Varying a nanobody against the endoribonuclease Cas2

The target is the CRISPR-associated endoribonuclease Cas2 from Pseudomonadota: MKWIIAYDIADKKRLTRAHRYLRNIAIPLQNSTFLFSGSLKALETHFAVLTANLNAKEDDVRAYPLYGKLYNLGQRALPEGILLIDFPETHLARLPENP

The starting binder is a nanobody: QVQLQESGGGLVQAGGSLRLSCAASGYPIIYLTMAWYRQAPGKEREFVAAIGTSGDTAYADSVKGRFTISRDNAKNTVYLQMNSLKPEDTAVYYCAALDWSGGRLRVYWGQGTQVTVSS

Predicted complex (target, then binder):
Amino acid sequence: MKWIIAYDIADKKRLTRAHRYLRNIAIPLQNSTFLFSGSLKALETHFAVLTANLNAKEDDVRAYPLYGKLYNLGQRALPEGILLIDFPETHLARLPENP
Amino acid sequence: QVQLQESGGGLVQAGGSLRLSCAASGYPIIYLTMAWYRQAPGKEREFVAAIGTSGDTAYADSVKGRFTISRDNAKNTVYLQMNSLKPEDTAVYYCAALDWSGGRLRVYWGQGTQVTVSS
């Protein structure tokens, strides 16, 4: 199963620690957003590890299940690590020819 | 709301064992990820062990093979069996309940119990 992990962490030290941990278990997609491939059980365990250094009043960490295809507007390449996992098909959306 | 009460801390010689208990009230722990954390003086709180809703466990590398987390859903209690204790295990140990429902993590903390390992 694929998950989008997104976070909003108020403190710079906590943010850096969370980012460092998440880079070891997931693929960065964009700022504060990771693609995680694993079970709900694995996700629960990773979030328990992250909780050690989060502030529940100021920080948010969320996971959204990813079903179906990724739609990408633009021509920037996806992060290289995505090609090493079972990732949903990627589609390039076209901009209108006459705006 | 879940309320957590730790017990079983104390003073123990290096190489000894302790069993921590965390009794929960107000909500069944079968629906929660239960975890133990610890904090030594002057240090950041660190992850120790977790047990998920399905019974899957995870451990910090520093305690693997020495500590065992378990749960008794009928008693609404989670345990941490600590064997082969070392002076570096000295810390305040906190039980926590992690609730994933509603799409946002909510964490409920216990008060902590002191564990002191003498050499």

The site on Cas2 combines a helical face, from K41 to N53, with a strand running from D60 to Y64. In the starting complex, binder framework residues Y37, F47 and W109 cover target A48, V49, T51 and A52, while binder E44 forms a salt bridge with target R17. CDR2 lies near target K41, and CDR3 reaches both helix and strand. Residues are numbered sequentially along each chain, without an antibody numbering scheme.

All structures and changes in binding are computational predictions, and none has been checked by experiment. Each round mutates the best design so far, called the parent.

Round 1 makes A58I in CDR2, and predicted binding is reduced. The alanine rests against target T45, whereas the isoleucine variant cannot be placed reliably. A methyl group may be all that fits comfortably against this part of the helix.

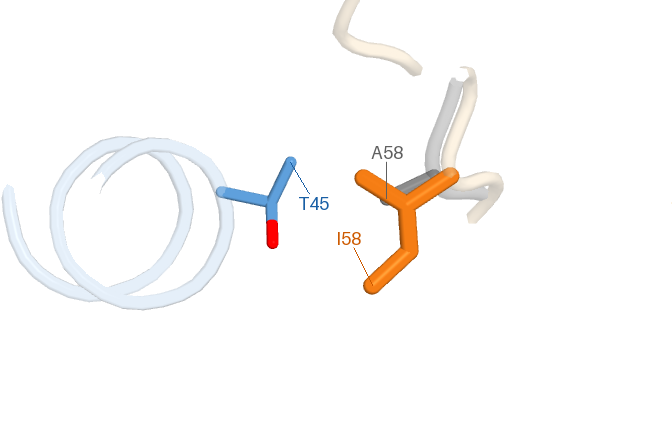
A58I is shown beside target T45, with the old side chain gray, the new one orange and target residues blue. Here and below, any dashes link polar atoms that lie close in one sampled model; the text counts only contacts that most of the models share.

Round 2 tries T53H, also in CDR2, and the variant is less likely to bind, by the model. The threonine only grazes target E44, and the histidine variant has no dependable pose, so the contacts do not explain the loss. The starting design remains the parent.

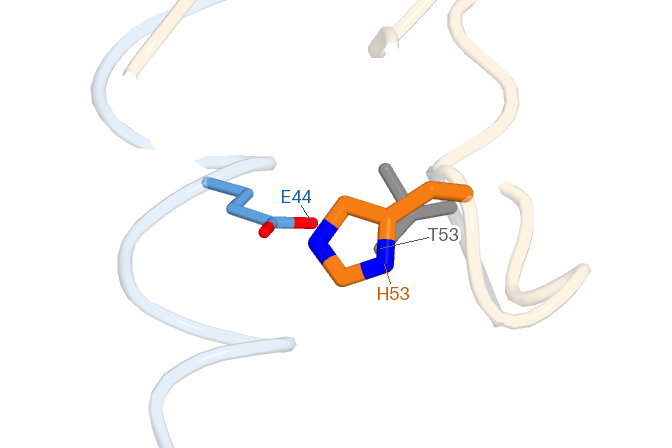
T53H is laid onto the parent's pose near target E44.

Round 3 combines T33I in CDR1 with S54E in CDR2, and predicted binding is improved. T33 scarcely reaches target E44 and A48, but the larger isoleucine settles against that glutamate, plausibly along its hydrocarbon stem. At position 54, contact with target K41 becomes fainter despite the opposite charges. This round alone cannot divide the credit, and both mutations are carried forward.

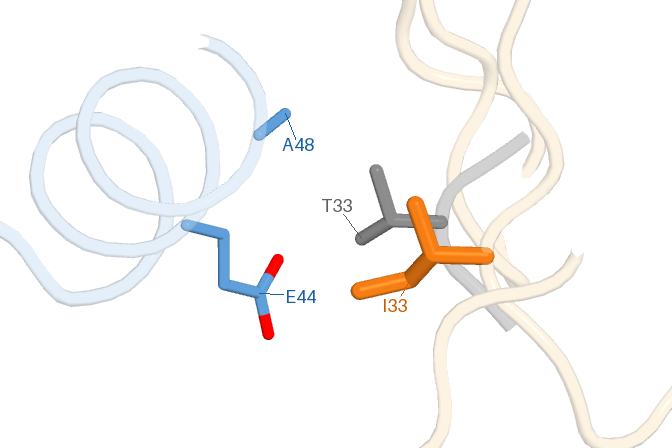
T33I is shown with target E44 and A48.

Round 4 restores the serine with E54S, which is expected to enhance affinity. Serine itself only brushes target K41 and E44, but neighboring binder T53 now packs against target E44 and hydrogen bonds to it through both backbone and side chain. The smaller residue may let the loop seat more closely. This new parent differs from the start only by T33I, so the isoleucine is favorable in its own right.

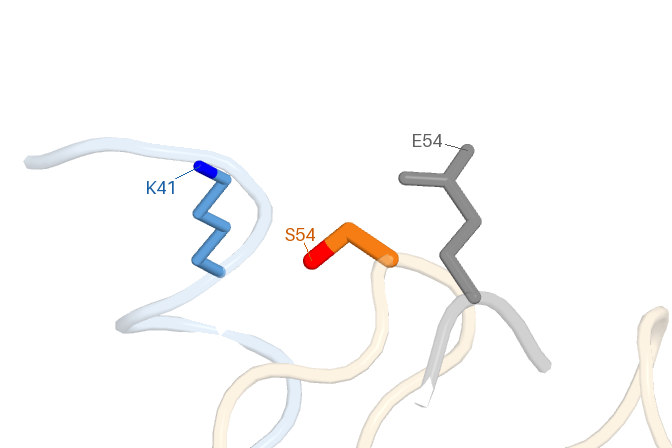
E54S is shown next to target K41.

Round 5 pairs I33K with S54Y, and predicted binding is greatly reduced. The parent has I33 against target E44 and S54 lightly touching the helix, while the variant finds no convincing pose. Lysine might seem a natural partner for a glutamate, but a charge can be costly to bury, and tyrosine may crowd the loop. Either mutation could be responsible, and neither is kept.

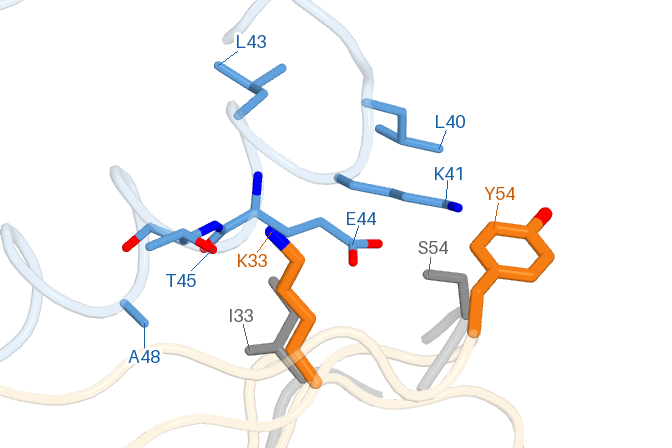
I33K and S54Y are laid onto the parent's pose among target L40, K41, L43, E44, T45 and A48.

Round 6 makes T53Y, leaving the nanobody much less likely to bind, by the model. The parent's threonine makes two hydrogen bonds to target E44, and no reliable pose emerges with tyrosine. Tyrosine also has a hydroxyl, but carries it at the far end of a ring, probably too distant to do the same job.

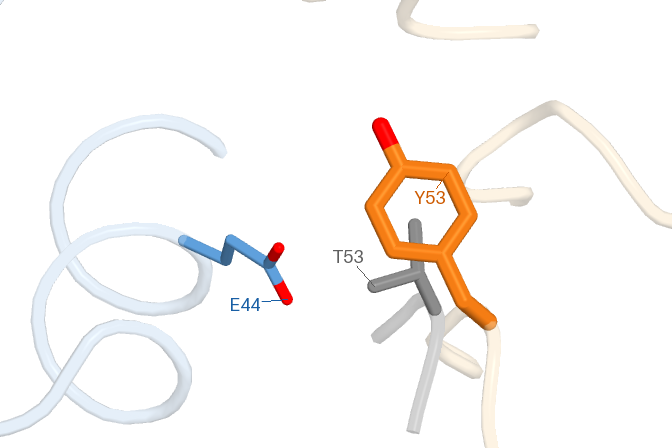
T53Y is shown with target E44.

Round 7 introduces T53Y and S54W together, and the pair is expected to reduce affinity sharply. Two small residues facing target K41 and E44 become large aromatics, and the complex cannot be modelled with confidence. Since T53Y alone causes a large loss, the tryptophan's own effect is unknown.

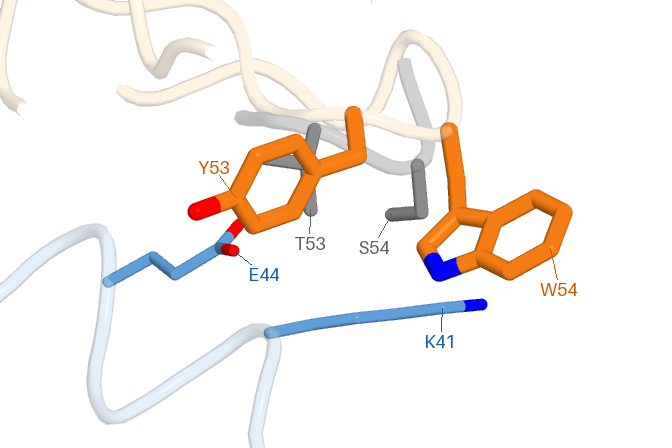
T53Y and S54W are laid onto the parent's pose near target K41 and E44.

Round 8 tests T53R, and predicted binding is reduced. Arginine does form a salt bridge with target E44, but gives up the threonine's hydrogen bonds and packing. A charge pair on a long, flexible side chain appears to be worth less here than a short, close polar fit.

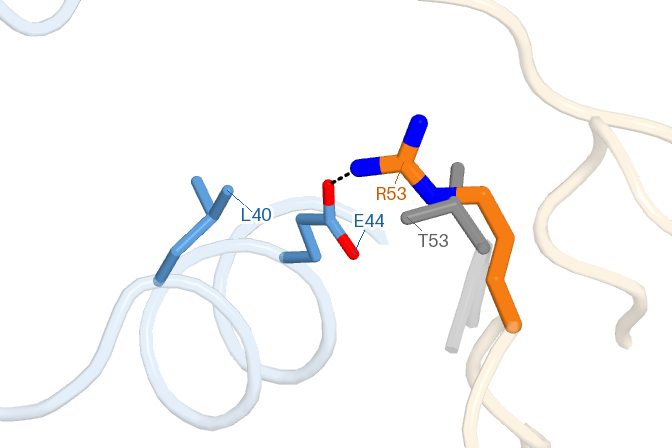
T53R is shown with target L40 and E44.

In round 9, I33H makes binding far less likely, by the model. Isoleucine leans on target E44, whereas the histidine variant has no trustworthy pose. A flat, polar ring seems a poor substitute for an aliphatic group, even beside a charged target residue. The round 4 design is still the parent.

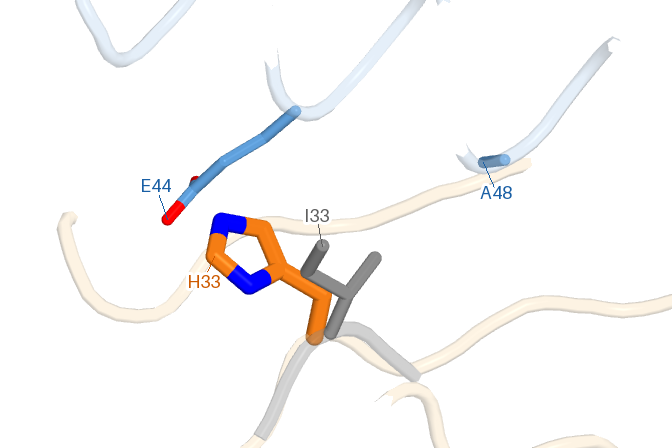
I33H is laid onto the parent's pose beside target E44 and A48.

Round 10 makes G52L in CDR2, and predicted binding is improved. Glycine hardly meets target E44, while leucine lies against both K41 and E44 of the target, probably using the nonpolar portions of their side chains. The backbone of binder R45 also gains a hydrogen bond to target N53, although binder T53 loses its backbone hydrogen bond and packing with target E44. The gains apparently outweigh that cost, and G52L joins the parent.

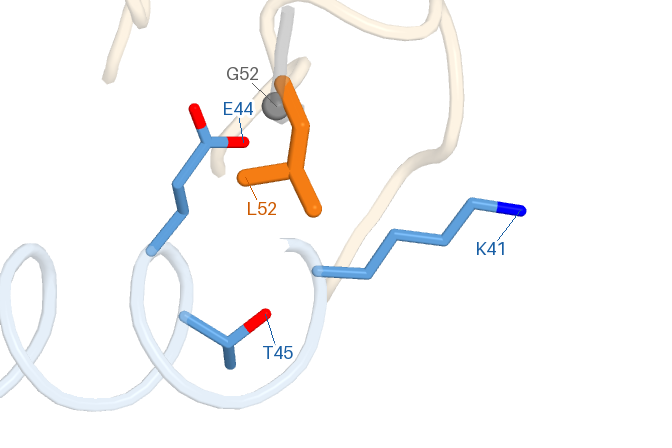
G52L is shown with target K41, E44 and T45.

Round 11 couples T53Y with L105W in CDR3, and a large reduction in affinity is expected. In the parent, T53 is in light contact with target E44, and L105 shares a backbone hydrogen bond with target V61. The variant shifts its pose: tyrosine meets target R23 and N24, while tryptophan lies on target I27 and P28 and hydrogen bonds to the latter's backbone. Binder L98 also leaves target T51. New contacts need not make up for displacement from the site, though with T53Y present the loss cannot be pinned on L105W.

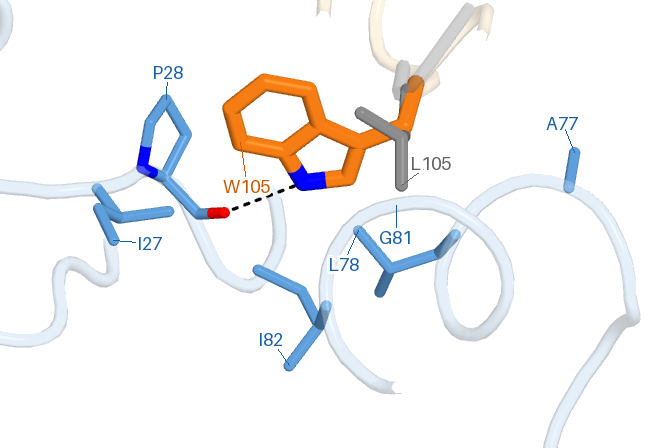
L105W is shown near target I27, P28, A77, L78, G81 and I82, with the parent laid onto the new pose.

Round 12 makes L98N and G103I in CDR3, and predicted binding is reduced. L98 covers target A48 and T51; asparagine keeps T51 and hydrogen bonds to it, but loses A48. G103 only skims target R62 and A63, and isoleucine presses against R62. Lost nonpolar coverage or a less adaptable loop could explain the result, but the two mutations are not separated.

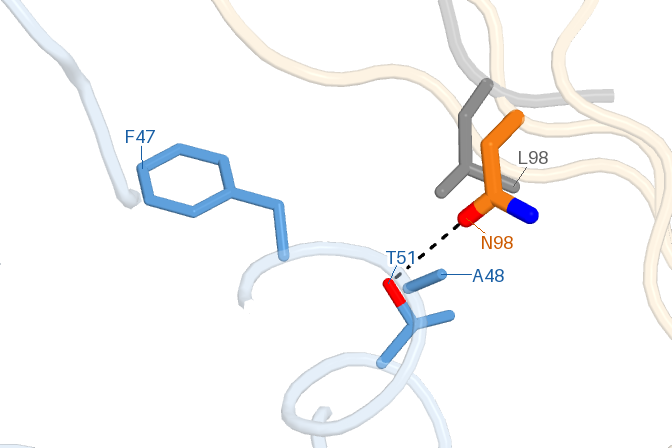
L98N is shown with target F47, A48 and T51.

With R104H in round 13, predicted binding is essentially unchanged. The arginine forms a salt bridge with target D60 but also sits near the positive charge of target R62. Histidine gives up both interactions and simply rests on R62, so lost attraction and relieved repulsion may roughly cancel. The parent keeps its arginine.

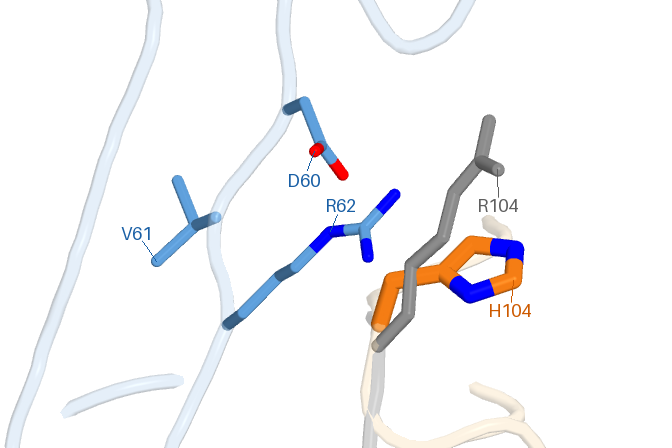
R104H is shown with target D60, V61 and R62.

Round 14 makes W100L in CDR3, which is expected to enhance affinity greatly. Tryptophan packs only against target F47, whereas the smaller leucine reaches target L43, F47 and A63, a nonpolar patch spanning helix and strand. Binder T53 regains its backbone hydrogen bond and packing with target E44, and binder R104 packs against target D60, although the bond from binder R45 to target N53 is lost. Leucine probably enters a recess that the rigid indole cannot, letting the surrounding loops settle. This variant becomes the parent.

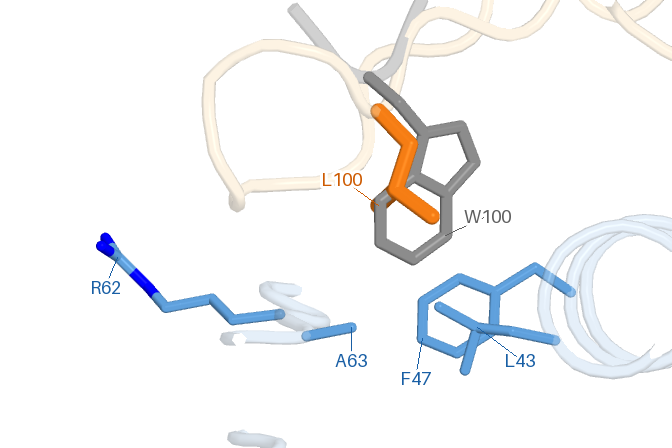
W100L is shown with target L43, F47, R62 and A63.

Round 15 tries G103E, and the variant is less likely to bind, by the model. In this parent, glycine makes a backbone-to-backbone hydrogen bond with target A63. Glutamate contacts target Y64 instead, and binder L100 also loses touch with A63. Adding a side chain seems to pull the loop out of its close pairing with the strand.

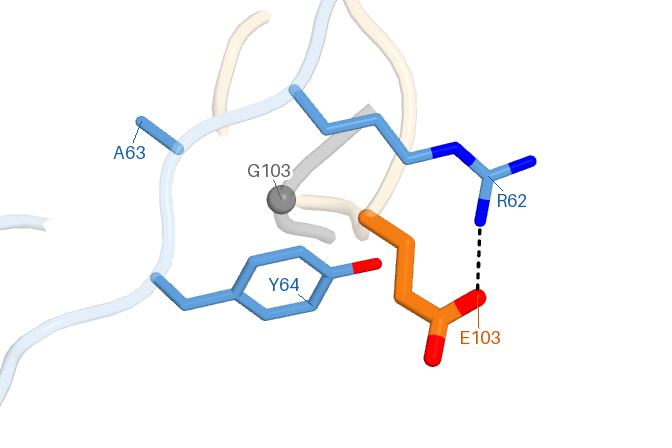
G103E is shown with target R62, A63 and Y64.

Round 16 makes R104P, with no appreciable change in predicted binding. Arginine lies against target D60 and R62, while proline touches only R62 and carries no charge to repel it. Binder L100 and L105 lose their packing with target A63 and V61, respectively, which may offset that relief. The mutation is not kept.

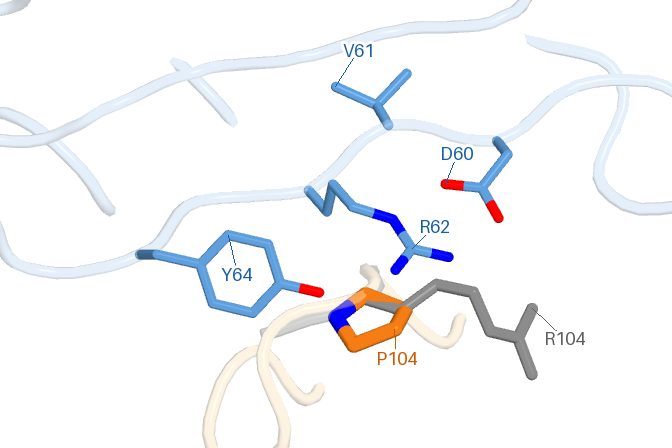
R104P is shown with target D60, V61, R62 and Y64.

In round 17, I30T in CDR1 leaves expected affinity about where it was. Neither residue makes a lasting contact with Cas2, which is consistent with the lack of effect. The parent retains I30.

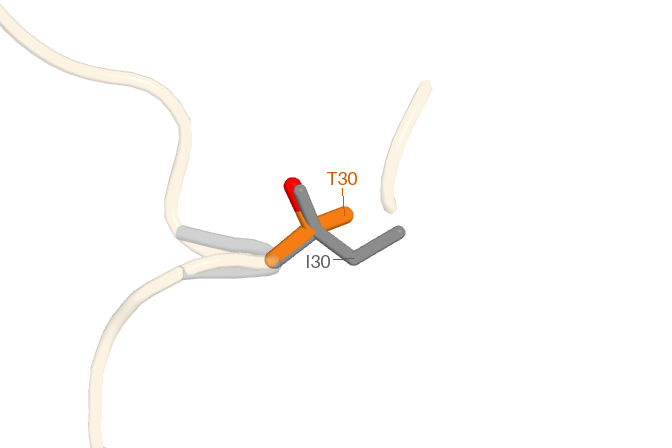
I30T is shown with no target residue close enough to draw.

Round 18 makes L100I, and predicted binding is about the same. Isoleucine keeps the contacts with target L43 and F47 but not the one with A63. The patch appears to accept either aliphatic shape at this size, and the leucine stays.

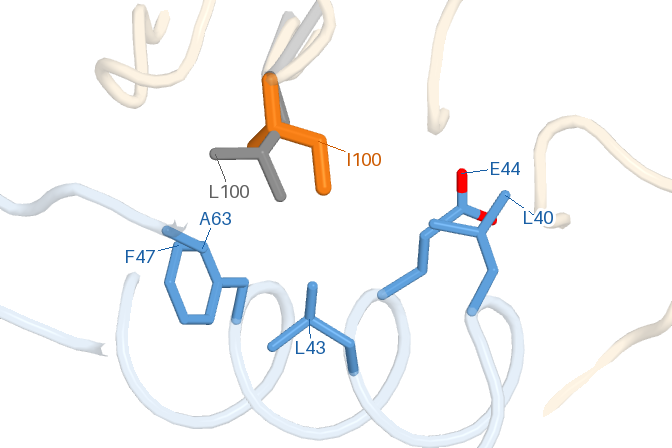
L100I is shown with target L40, L43, E44, F47 and A63.

The best design overall is the round 14 variant, which carries T33I, G52L and W100L. Its interface is modelled with confidence, and its predicted binding is greatly improved over the start. Its sequence is: QVQLQESGGGLVQAGGSLRLSCAASGYPIIYLIMAWYRQAPGKEREFVAAILTSGDTAYADSVKGRFTISRDNAKNTVYLQMNSLKPEDTAVYYCAALDLSGGRLRVYWGQGTQVTVSS

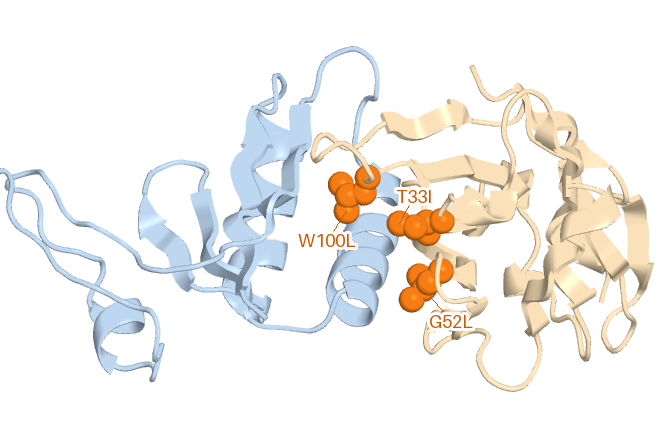
The whole final complex is shown with Cas2 pale blue, the nanobody pale orange and the side chains that differ from the start as orange spheres.

Against this target, the predictions favor medium-sized aliphatic side chains along the helix: binder I33 and L52 around target K41 and E44, binder L98 over target A48 and T51, and leucine or isoleucine at binder position 100 against target L43 and F47. Binder Y37, F47, V107 and W109 extend this cover over target A48 to A52. Salt bridges link binder E44 to target K13 and R17, and binder D56 to target K41.

They also favor small residues where the chains approach closely: threonine at binder position 53 to hydrogen bond with target E44, serine at 54, alanine at 58 and glycine at 103. The backbones of binder G103 and L105 pair with target A63 and V61, while binder positions 30 and 104 tolerate the substitutions tried. The predictions argue against bulky residues at binder position 53, histidine at 33, tryptophan at 100, and trading a close fit for a charge merely because the opposite charge lies nearby on Cas2.